Sequential Residue Changes in a Nanobody Against a DUF3107 Family Protein

The target was a DUF3107 family protein from an Acidimicrobiia bacterium, and the binder was a nanobody.

Target sequence: MRVRIGLADTGTDVDVDIEDADAFVAELQEAIDSDKSLIWVEDPERGRYAIAVGKIAYVHIEGEQTRSVGLR

Starting binder sequence: QVQLQESGGGLVQAGGSLRLSCAASGSIIFLSPMGWYRQAPGKQRELLASIILGGRTDYADSVKDRFTISRDNAKNTVYLQINSLKPEDTAVYYCNSQDPPPRDSGYDYWGQGTQVTVSS

Predicted complex (target, then binder):
């Protein structure tokens, strides 16, 4: 599932493929609630990213399949 | 669709405090930036405070020593604590949520507002 992670201050973002977006959101919420500095995100093709939690402005998760006709 | 509902406004004497709430419905819990604005009659809407997903807050200089933004993700609610109120704080207070990118396909979401009136 494609996830865009928006970064504060620079206006850049990170696009990653996450297998379980619900698990990622739960991990992110726990990281925020626990004041963790970093969260790790693994992309099957691009490897692991360490992202500063305090720099995350938003997370955009592409919704469920919206192209049931097989075109992306 | 996101729906925002402000509450907690009212009439208060100068020096008093109020806690404003912004309850959100939909899937915008903590995933989008949230902000508080106000608008007095005949004036432009003014950004007061914002909070991003990672918890960073920013404040307008005019209010940063008196106002505090916070959120409760379990309740899908953002708060604005407004202390040491002055008559010039009289306005309608709005909360706002911005759809994540792509922004050209989304809209800012606004609540209906809650009136704060400060008497001297």
């Amino acid at each position: 599932m494609r996830v865009r992670i928006g970064l504060a201050d620079t206006g850049t973002d990170v696009d990653v493929d996450i297998e379980d977006a619900d698990a990622f959101v739960a991990e992110l919420q726990e990281a925020i609630d626990s004041d963790k500095s970093l969260i790790w995100v693994e992309d099957p093709e691009r490897g692991r990213y360490a992202i500063a939690v305090g720099k995350i402005a938003y997370v955009h998760i592409e919704g469920e399949q919206t192209r049931s006709v097989g075109l992306r | 669709q996101v729906q925002l509902q402000e509450s907690g406004g009212g009439l208060v004497q100068a020096g008093g405090s109020l806690r404003l709430s912004c309850a959100a419905s939909g899937s915008i819990i903590f995933l989008s930036p949230m902000g508080w604005y106000r608008q007095a009659p005949g004036k432009q809407r003014e950004l007061l405070a914002s909070i991003i997903l990672g918890g960073r807050t920013d404040y307008a200089d005019s209010v940063k020593d008196r106002f505090t933004i916070s959120r409760d993700n379990a309740k899908n609610t953002v708060y604005l604590q407004i202390n040491s109120l002055k008559p010039e704080d009289t306005a309608v207070y709005y909360c706002n949520s911005q759809d994540p990118p792509p922004r050209d396909s989304g809209y800012d979401y606004w609540g209906q507002g809650t009136q704060v009136t400060v008497s001297s």

The structures, and every verdict on whether a swap raised, lowered or preserved binding, were computed rather than measured.

1. With I52G/L53P/P102A, this binder was predicted to grip the target worse, and the parent sequence was kept. I52 and L53 sit in CDR2 and P102 in CDR3. Neither the parent sequence nor the candidate could be placed on the target with any confidence, so contacts cannot explain the result. One inference is that the swaps removed too much greasy side chain, since all three new residues are smaller than the ones they replaced.

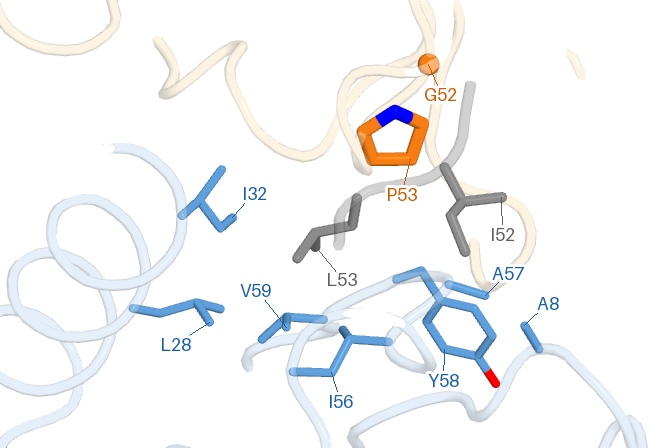
Close-up of I52G and L53P, with the old side chains in gray, the new ones in orange and target residues A8, L28, I32, I56, A57, Y58 and V59 in blue. Each close-up shows one of several predicted models, with close polar atoms joined by dashes; only those that persist from model to model count as bonds in the text.

2. G54R/R56T in the binder weakened predicted binding to the target, and the parent sequence stayed as it was. Both positions lie in CDR2. The pair moved a positive charge, placing a long arginine where glycine had been and a short, neutral threonine where arginine had been. Again neither version had a reliable placement, so the cost could not be traced to particular contacts or assigned to one swap.

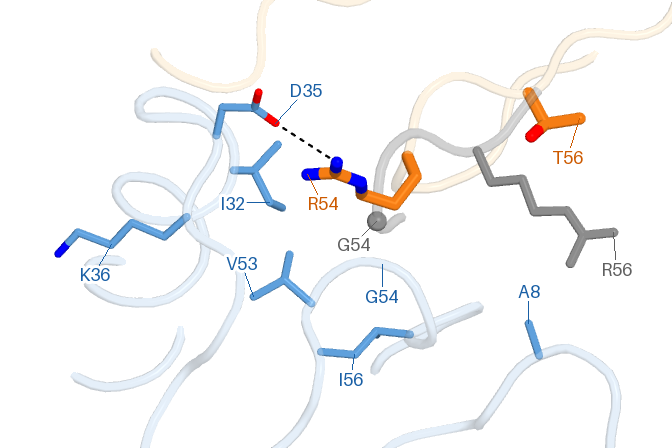
Close-up of G54R and R56T, with target residues A8, I32, D35, K36, V53, G54 and I56.

3. For I52F/G54F set against the parent sequence, the predicted verdict was worse, and the candidate was dropped. These CDR2 swaps added two bulky aromatic rings, one of them at a glycine. Without a dependable placement before or after, the interface gave no direct explanation. Crowding is a plausible inference, because both new side chains were larger than the old.

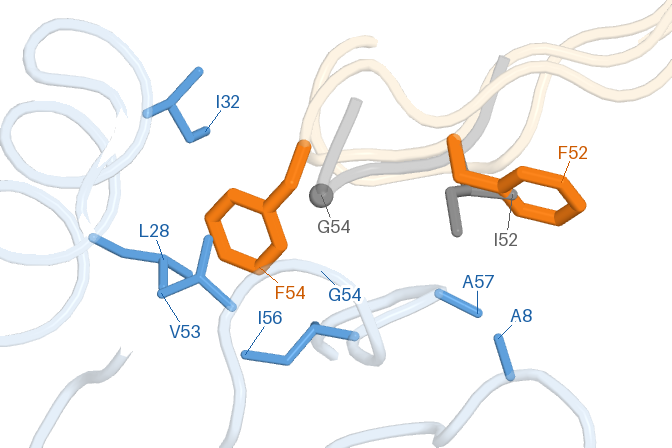
Close-up of I52F and G54F, with target residues A8, L28, I32, V53, G54, I56 and A57.

4. Incorporating L31R/G54S was predicted to reduce affinity, so the parent sequence was retained. L31, in CDR1, changed from greasy to positively charged, while G54, in CDR2, gained a small polar side chain. No trustworthy contacts were available for either version. The loss may reflect the charge at position 31, but the two swaps were not separated.

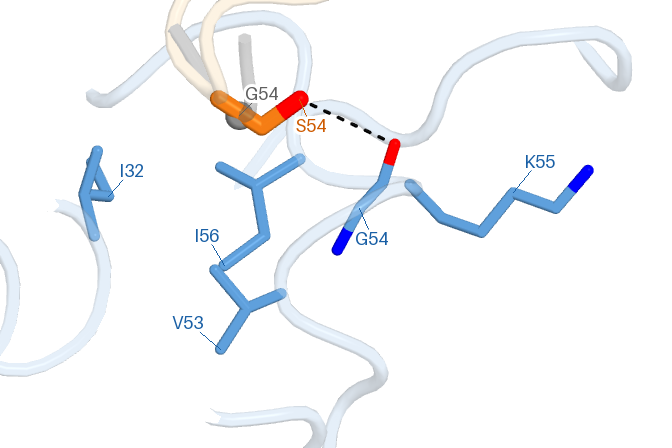
Close-up of G54S, with target residues I32, V53, G54, K55 and I56.

5. The bottom line on F30L/P33T/P101F was poorer predicted binding, and the parent sequence was unchanged. F30 and P33 belong to CDR1, and P101 to CDR3. The candidate lost an aromatic ring at position 30 and gained one at position 101. The modelled placements were too uncertain to show which swap mattered.

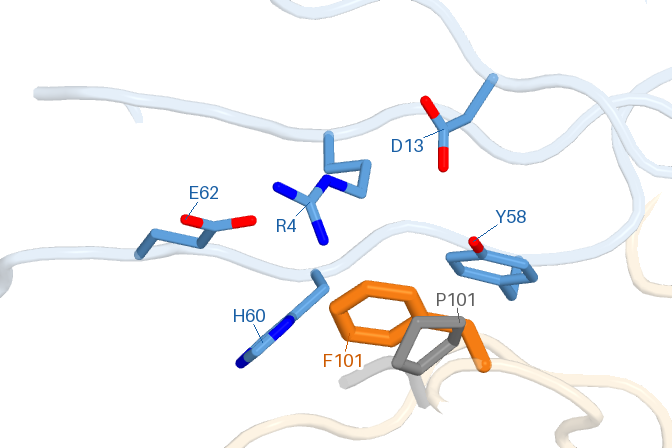
Close-up of P101F, with target residues R4, D13, Y58, H60 and E62.

6. The model suggested that P101G greatly enhanced recognition of the target, and this candidate became the parent sequence. The single swap in CDR3 came with a confident placement, in which the backbone of G101 formed a hydrogen bond to the target's R4. Glycine is smaller and far more flexible than proline, which may have let the loop settle against the target.

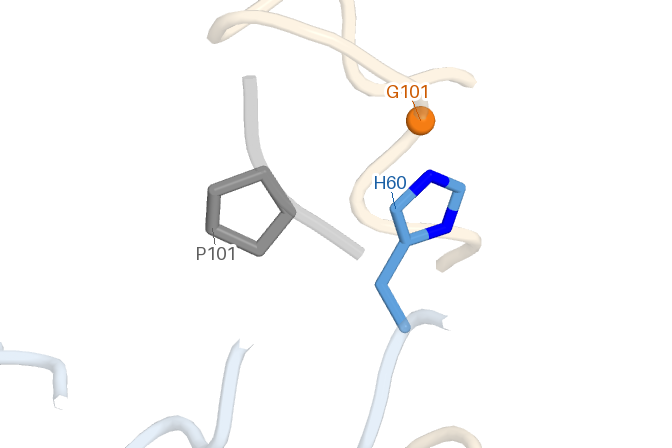
Close-up of P101G, with the old binder laid onto the new pose, and target residue H60.

7. With F30Y/L31R/L53V, this binder was predicted to grip the target far worse, and the parent sequence was kept. In the parent sequence, F30 lay against the target's V25, L28, Q29 and I32. L31 touched V59 and shared a backbone hydrogen bond with it. L53 filled a patch made by L28, I32, I56, A57, Y58 and V59, and its backbone was bonded to that of A57. The candidate had no reliable placement. Putting a charged arginine beside greasy V59 is one likely cost, though the three swaps came together.

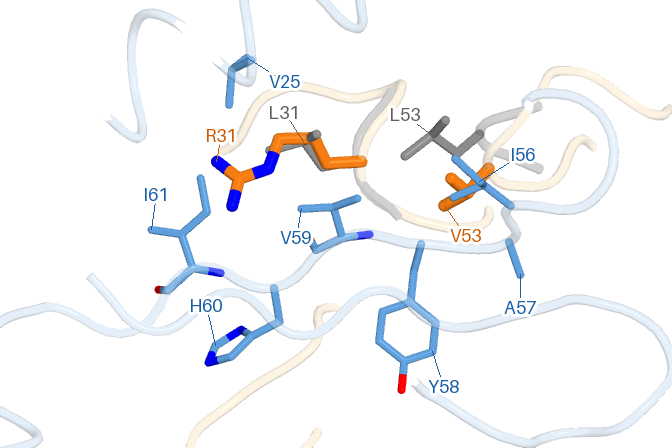
Close-up of L31R and L53V, with the variant laid onto the earlier design's pose, and target residues V25, I56, A57, Y58, V59, H60 and I61.

8. L53I/P102F in the binder strongly weakened predicted binding to the target, leaving the parent sequence in place. L53 was the broadly buried CDR2 residue just described, whereas P102, in CDR3, made only marginal contact with R4 and H60. The candidate's placement was no longer dependable. Isoleucine is as greasy as leucine but branches differently, so the patch may be sensitive to shape, although P102F could also have contributed.

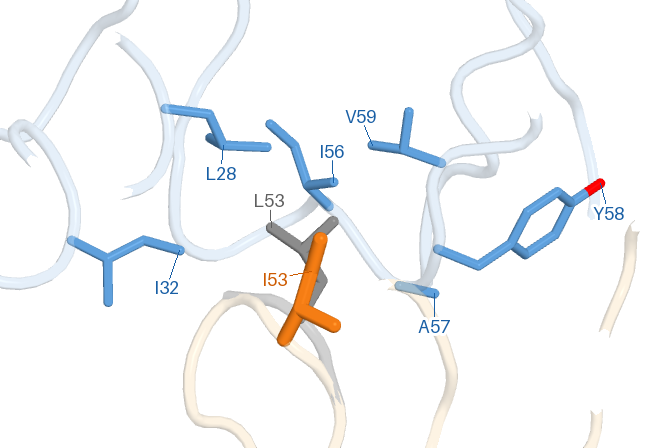
Close-up of L53I, with target residues L28, I32, I56, A57, Y58 and V59.

9. For P102R set against the parent sequence, the predicted verdict was worse, and the swap was not carried forward. The proline had brushed against R4 and H60, while the new arginine formed no lasting contact with the target. The neighboring G101 also lost its backbone hydrogen bond to R4. That loss, rather than anything the arginine touched, is the likelier reason.

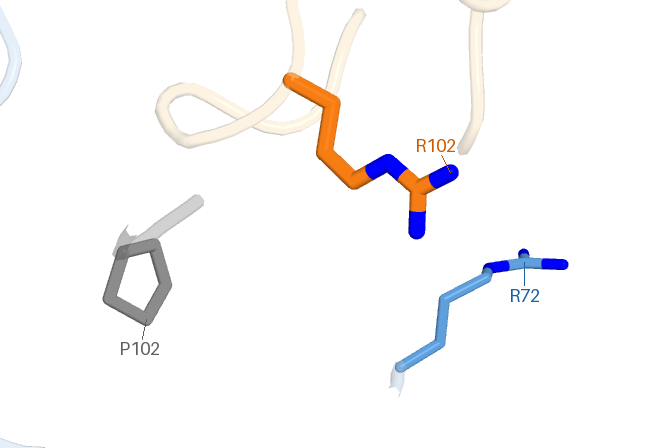
Close-up of P102R, with the old binder laid onto the new pose, and target residue R72.

10. Incorporating P33I was predicted not to alter affinity appreciably, and the parent sequence stayed as it was. In CDR1, P33 had only grazed A57 and Y58. The greasy isoleucine rested more fully against both, and D99 in CDR3 gained a hydrogen bond to the target's H60. These contacts looked favorable, yet they did not change the overall verdict, and the model offers no clear reason why.

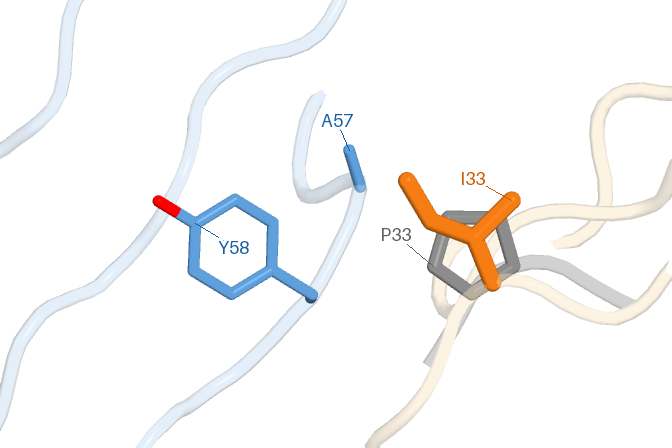
Close-up of P33I, with target residues A57 and Y58.

11. The bottom line on I52V/D99N/G101Y was much poorer predicted binding, and the parent sequence was retained. Beforehand, I52 in CDR2 lay against A57, D99 in CDR3 came just within reach of H60, and the backbone of G101 was bonded to R4. The candidate could not be placed reliably. The bulk of tyrosine at the glycine position is a probable cause, but the combination does not prove it.

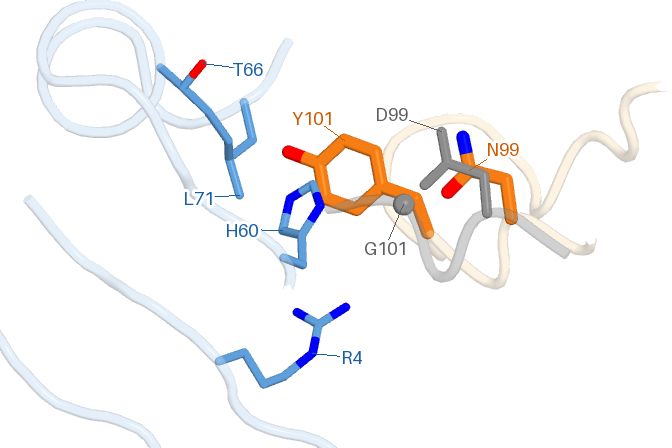
Close-up of D99N and G101Y, with the variant laid onto the earlier design's pose, and target residues R4, H60, T66 and L71.

12. The model suggested that S27Q/P33I/P102R enhanced recognition of the target, and this candidate became the parent sequence. Position 27, in CDR1, had no lasting contact before or after. I33 settled against Y58, and R102 now lay against H60. D99 also contacted H60, adding a hydrogen bond. P33I alone had been neutral and P102R alone unfavorable, so the gain seems to belong to the combination, perhaps through the fuller contact around H60.

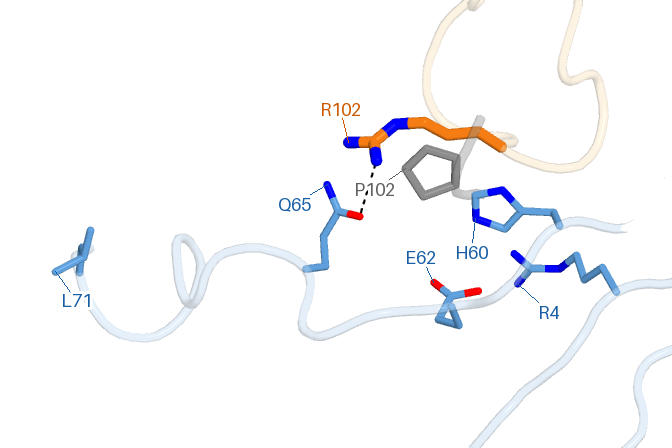
Close-up of P102R, with target residues R4, H60, E62, Q65 and L71.

13. With S32N/D58N, this binder was predicted to grip the target better, and the candidate became the parent sequence. Position 32, in CDR1, touched A57 only lightly with either residue, and position 58, in CDR2, had no lasting contact with either. The swapped residues' own contacts therefore do not explain the gain. The visible change was elsewhere: N73, an unaltered framework residue, formed a hydrogen bond to the target's D33, which may have helped.

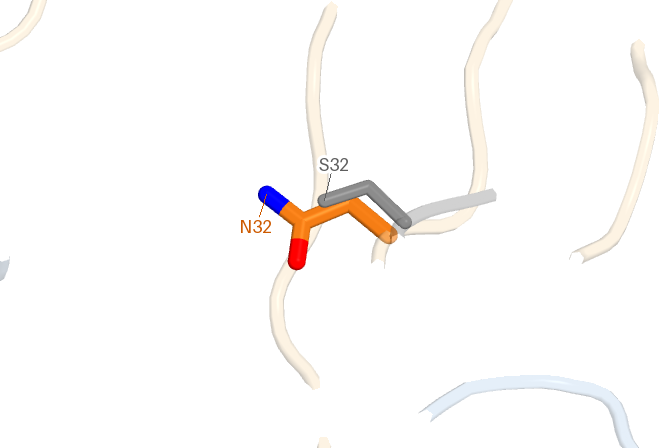
Close-up of S32N, with no target residue close enough to be drawn.

14. G26A/L53Q/R102E in the binder strongly weakened predicted binding to the target, and the parent sequence was kept. G26, in CDR1, had no lasting contact. L53 still filled its greasy patch, and R102 lay against H60. With the swaps, the placement became unreliable. Polar glutamine is poorly suited to the surroundings of L53, a likely reason for the loss, although the reversed charge at 102 may also have mattered.

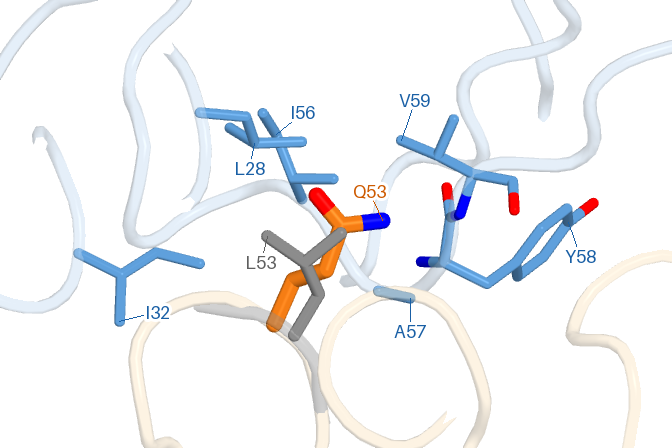
Close-up of L53Q, with the variant laid onto the earlier design's pose, and target residues L28, I32, I56, A57, Y58 and V59.

15. For G26N/L31F/R103E set against the parent sequence, the predicted verdict was far worse, and the candidate was dropped. F31 kept the backbone hydrogen bond with V59 and spread over V25, L28 and Q29, but F30 lost its contacts with those same three residues. In CDR3, R103 had paired with D13 and lain against R4 despite their like charges. E103 instead paired with R4 and came near the similarly charged E62. Q27 gained a hydrogen bond to Q29. The larger F31 may simply have displaced F30, giving little net benefit.

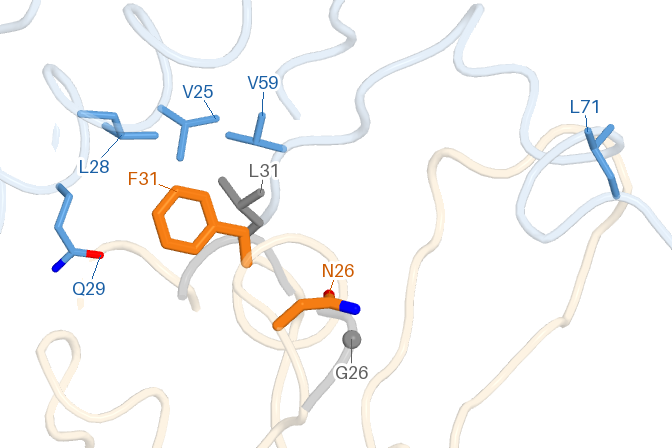
Close-up of G26N and L31F, with target residues V25, L28, Q29, V59 and L71.

16. Incorporating F30Y was predicted to reduce affinity, so the parent sequence was unchanged. Y30 still lay against L28, Q29 and I32, and its side chain formed hydrogen bonds to Q29 and to the backbone of V25. It no longer rested against V25's side chain, however, and N73 lost its bond to D33. The added polar group may have cost more in this largely greasy setting than its new bonds returned.

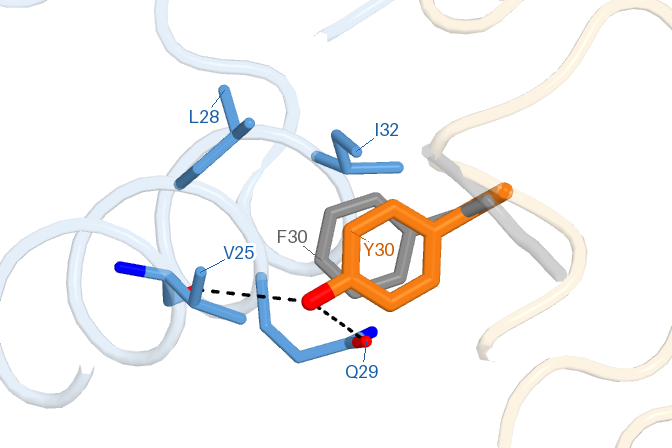
Close-up of F30Y, with target residues V25, L28, Q29 and I32.

17. The bottom line on R103E was poorer predicted binding, and the parent sequence was retained. The swap removed the salt bridge with D13 and the contact with R4, and E103 made no lasting contact of its own. The bond between N73 and D33 was lost as well. A negative side chain cannot form an attractive charge pair with negative D13, which plausibly accounts for part of the loss.

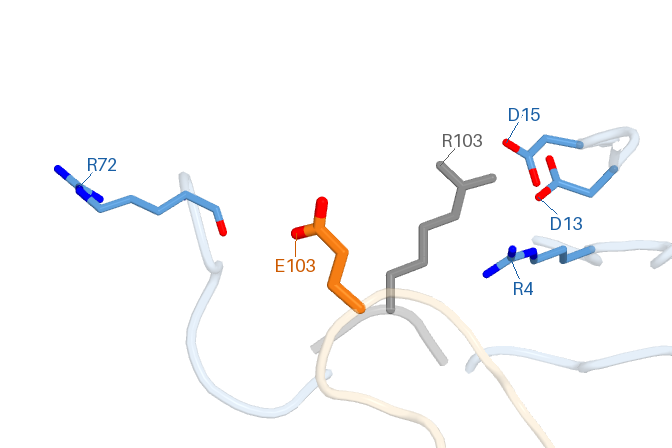
Close-up of R103E, with target residues R4, D13, D15 and R72.

18. The model suggested that I28L/R103G hindered recognition of the target, and the parent sequence stayed in place. In CDR1, I28 had just reached V25, and L28 lightly touched V25 and Q29. G103 made no lasting contact, so the pairing with D13 disappeared. R102 moved close to like-charged R4, and N73 again lost its bond to D33. Losing the charged side chain at 103 is the likelier cause, but this pair alone cannot settle it.

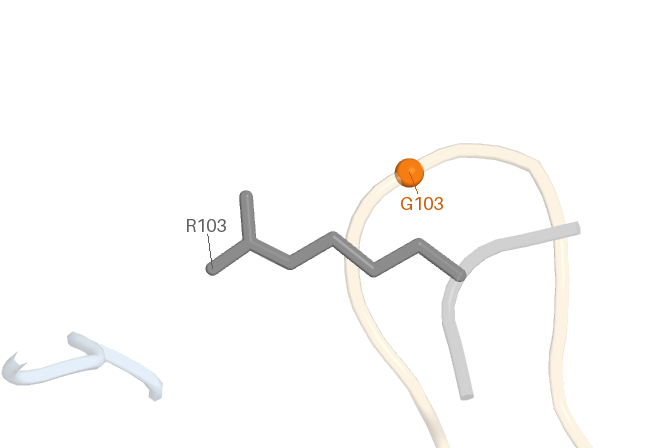
Close-up of R103G, with the old binder laid onto the new pose and no target residue close enough to be drawn.

19. With I28L/Q98H, this binder was predicted to grip the target about the same, and the parent sequence was kept. L28 again made only light contact with V25 and Q29, and position 98, in CDR3, had no lasting contact before or after. Both positions seem to lie at the margin of the interface. The result also strengthens the suspicion that R103G, rather than I28L, was costly in the previous candidate.

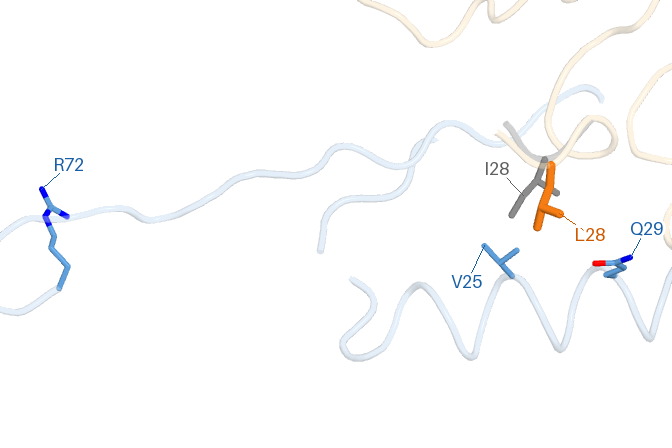
Close-up of I28L, with target residues V25, Q29 and R72.

The best design overall was therefore the parent sequence established by S32N/D58N, which also carried P101G and S27Q/P33I/P102R. It was predicted to bind far better than the starting binder.

Final binder sequence: QVQLQESGGGLVQAGGSLRLSCAASGQIIFLNIMGWYRQAPGKQRELLASIILGGRTNYADSVKDRFTISRDNAKNTVYLQINSLKPEDTAVYYCNSQDPGRRDSGYDYWGQGTQVTVSS

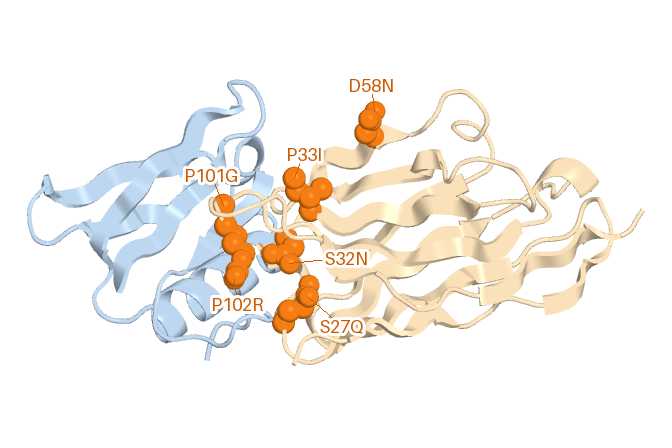
The whole final complex, with the target in pale blue, the binder in pale orange and the side chains that differ from the start shown as orange spheres.

What this target wants from a binder

The predictions favor a greasy center with charged and polar contacts around it. L53 is the broadest anchor, set against the target's L28, I32, I56, A57, Y58 and V59. Proline, valine, isoleucine and glutamine all appeared there in losing candidates, always with other swaps, so keeping leucine is the cautious choice. F30 should remain phenylalanine: tyrosine alone was unfavorable despite new hydrogen bonds. L31 is best left greasy but no larger, since arginine and phenylalanine both featured in losing combinations. I52 lies against A57, and no replacement tried there accompanied a gain. Isoleucine at 33 is compatible with Y58 but was neutral by itself.

At position 101, the predictions favor small, flexible glycine, whose backbone meets R4; phenylalanine and tyrosine appeared only in losing combinations. G54 likewise is best kept, as its backbone bonds to that of I56 and every larger residue tried came with a loss.

Around this center, charge should match the target. R103 should stay positive to pair with D13, and R56 pairs with D9. D99 suits H60. R102 can help at H60, but only in a suitable context, since the same swap alone was unfavorable. N73's bond to D33 is worth preserving: it was lost in several weaker candidates, though never as the only change. The main things to avoid are charge or polarity in the greasy center, bulk at the glycines, and loss of the positive charge at 103.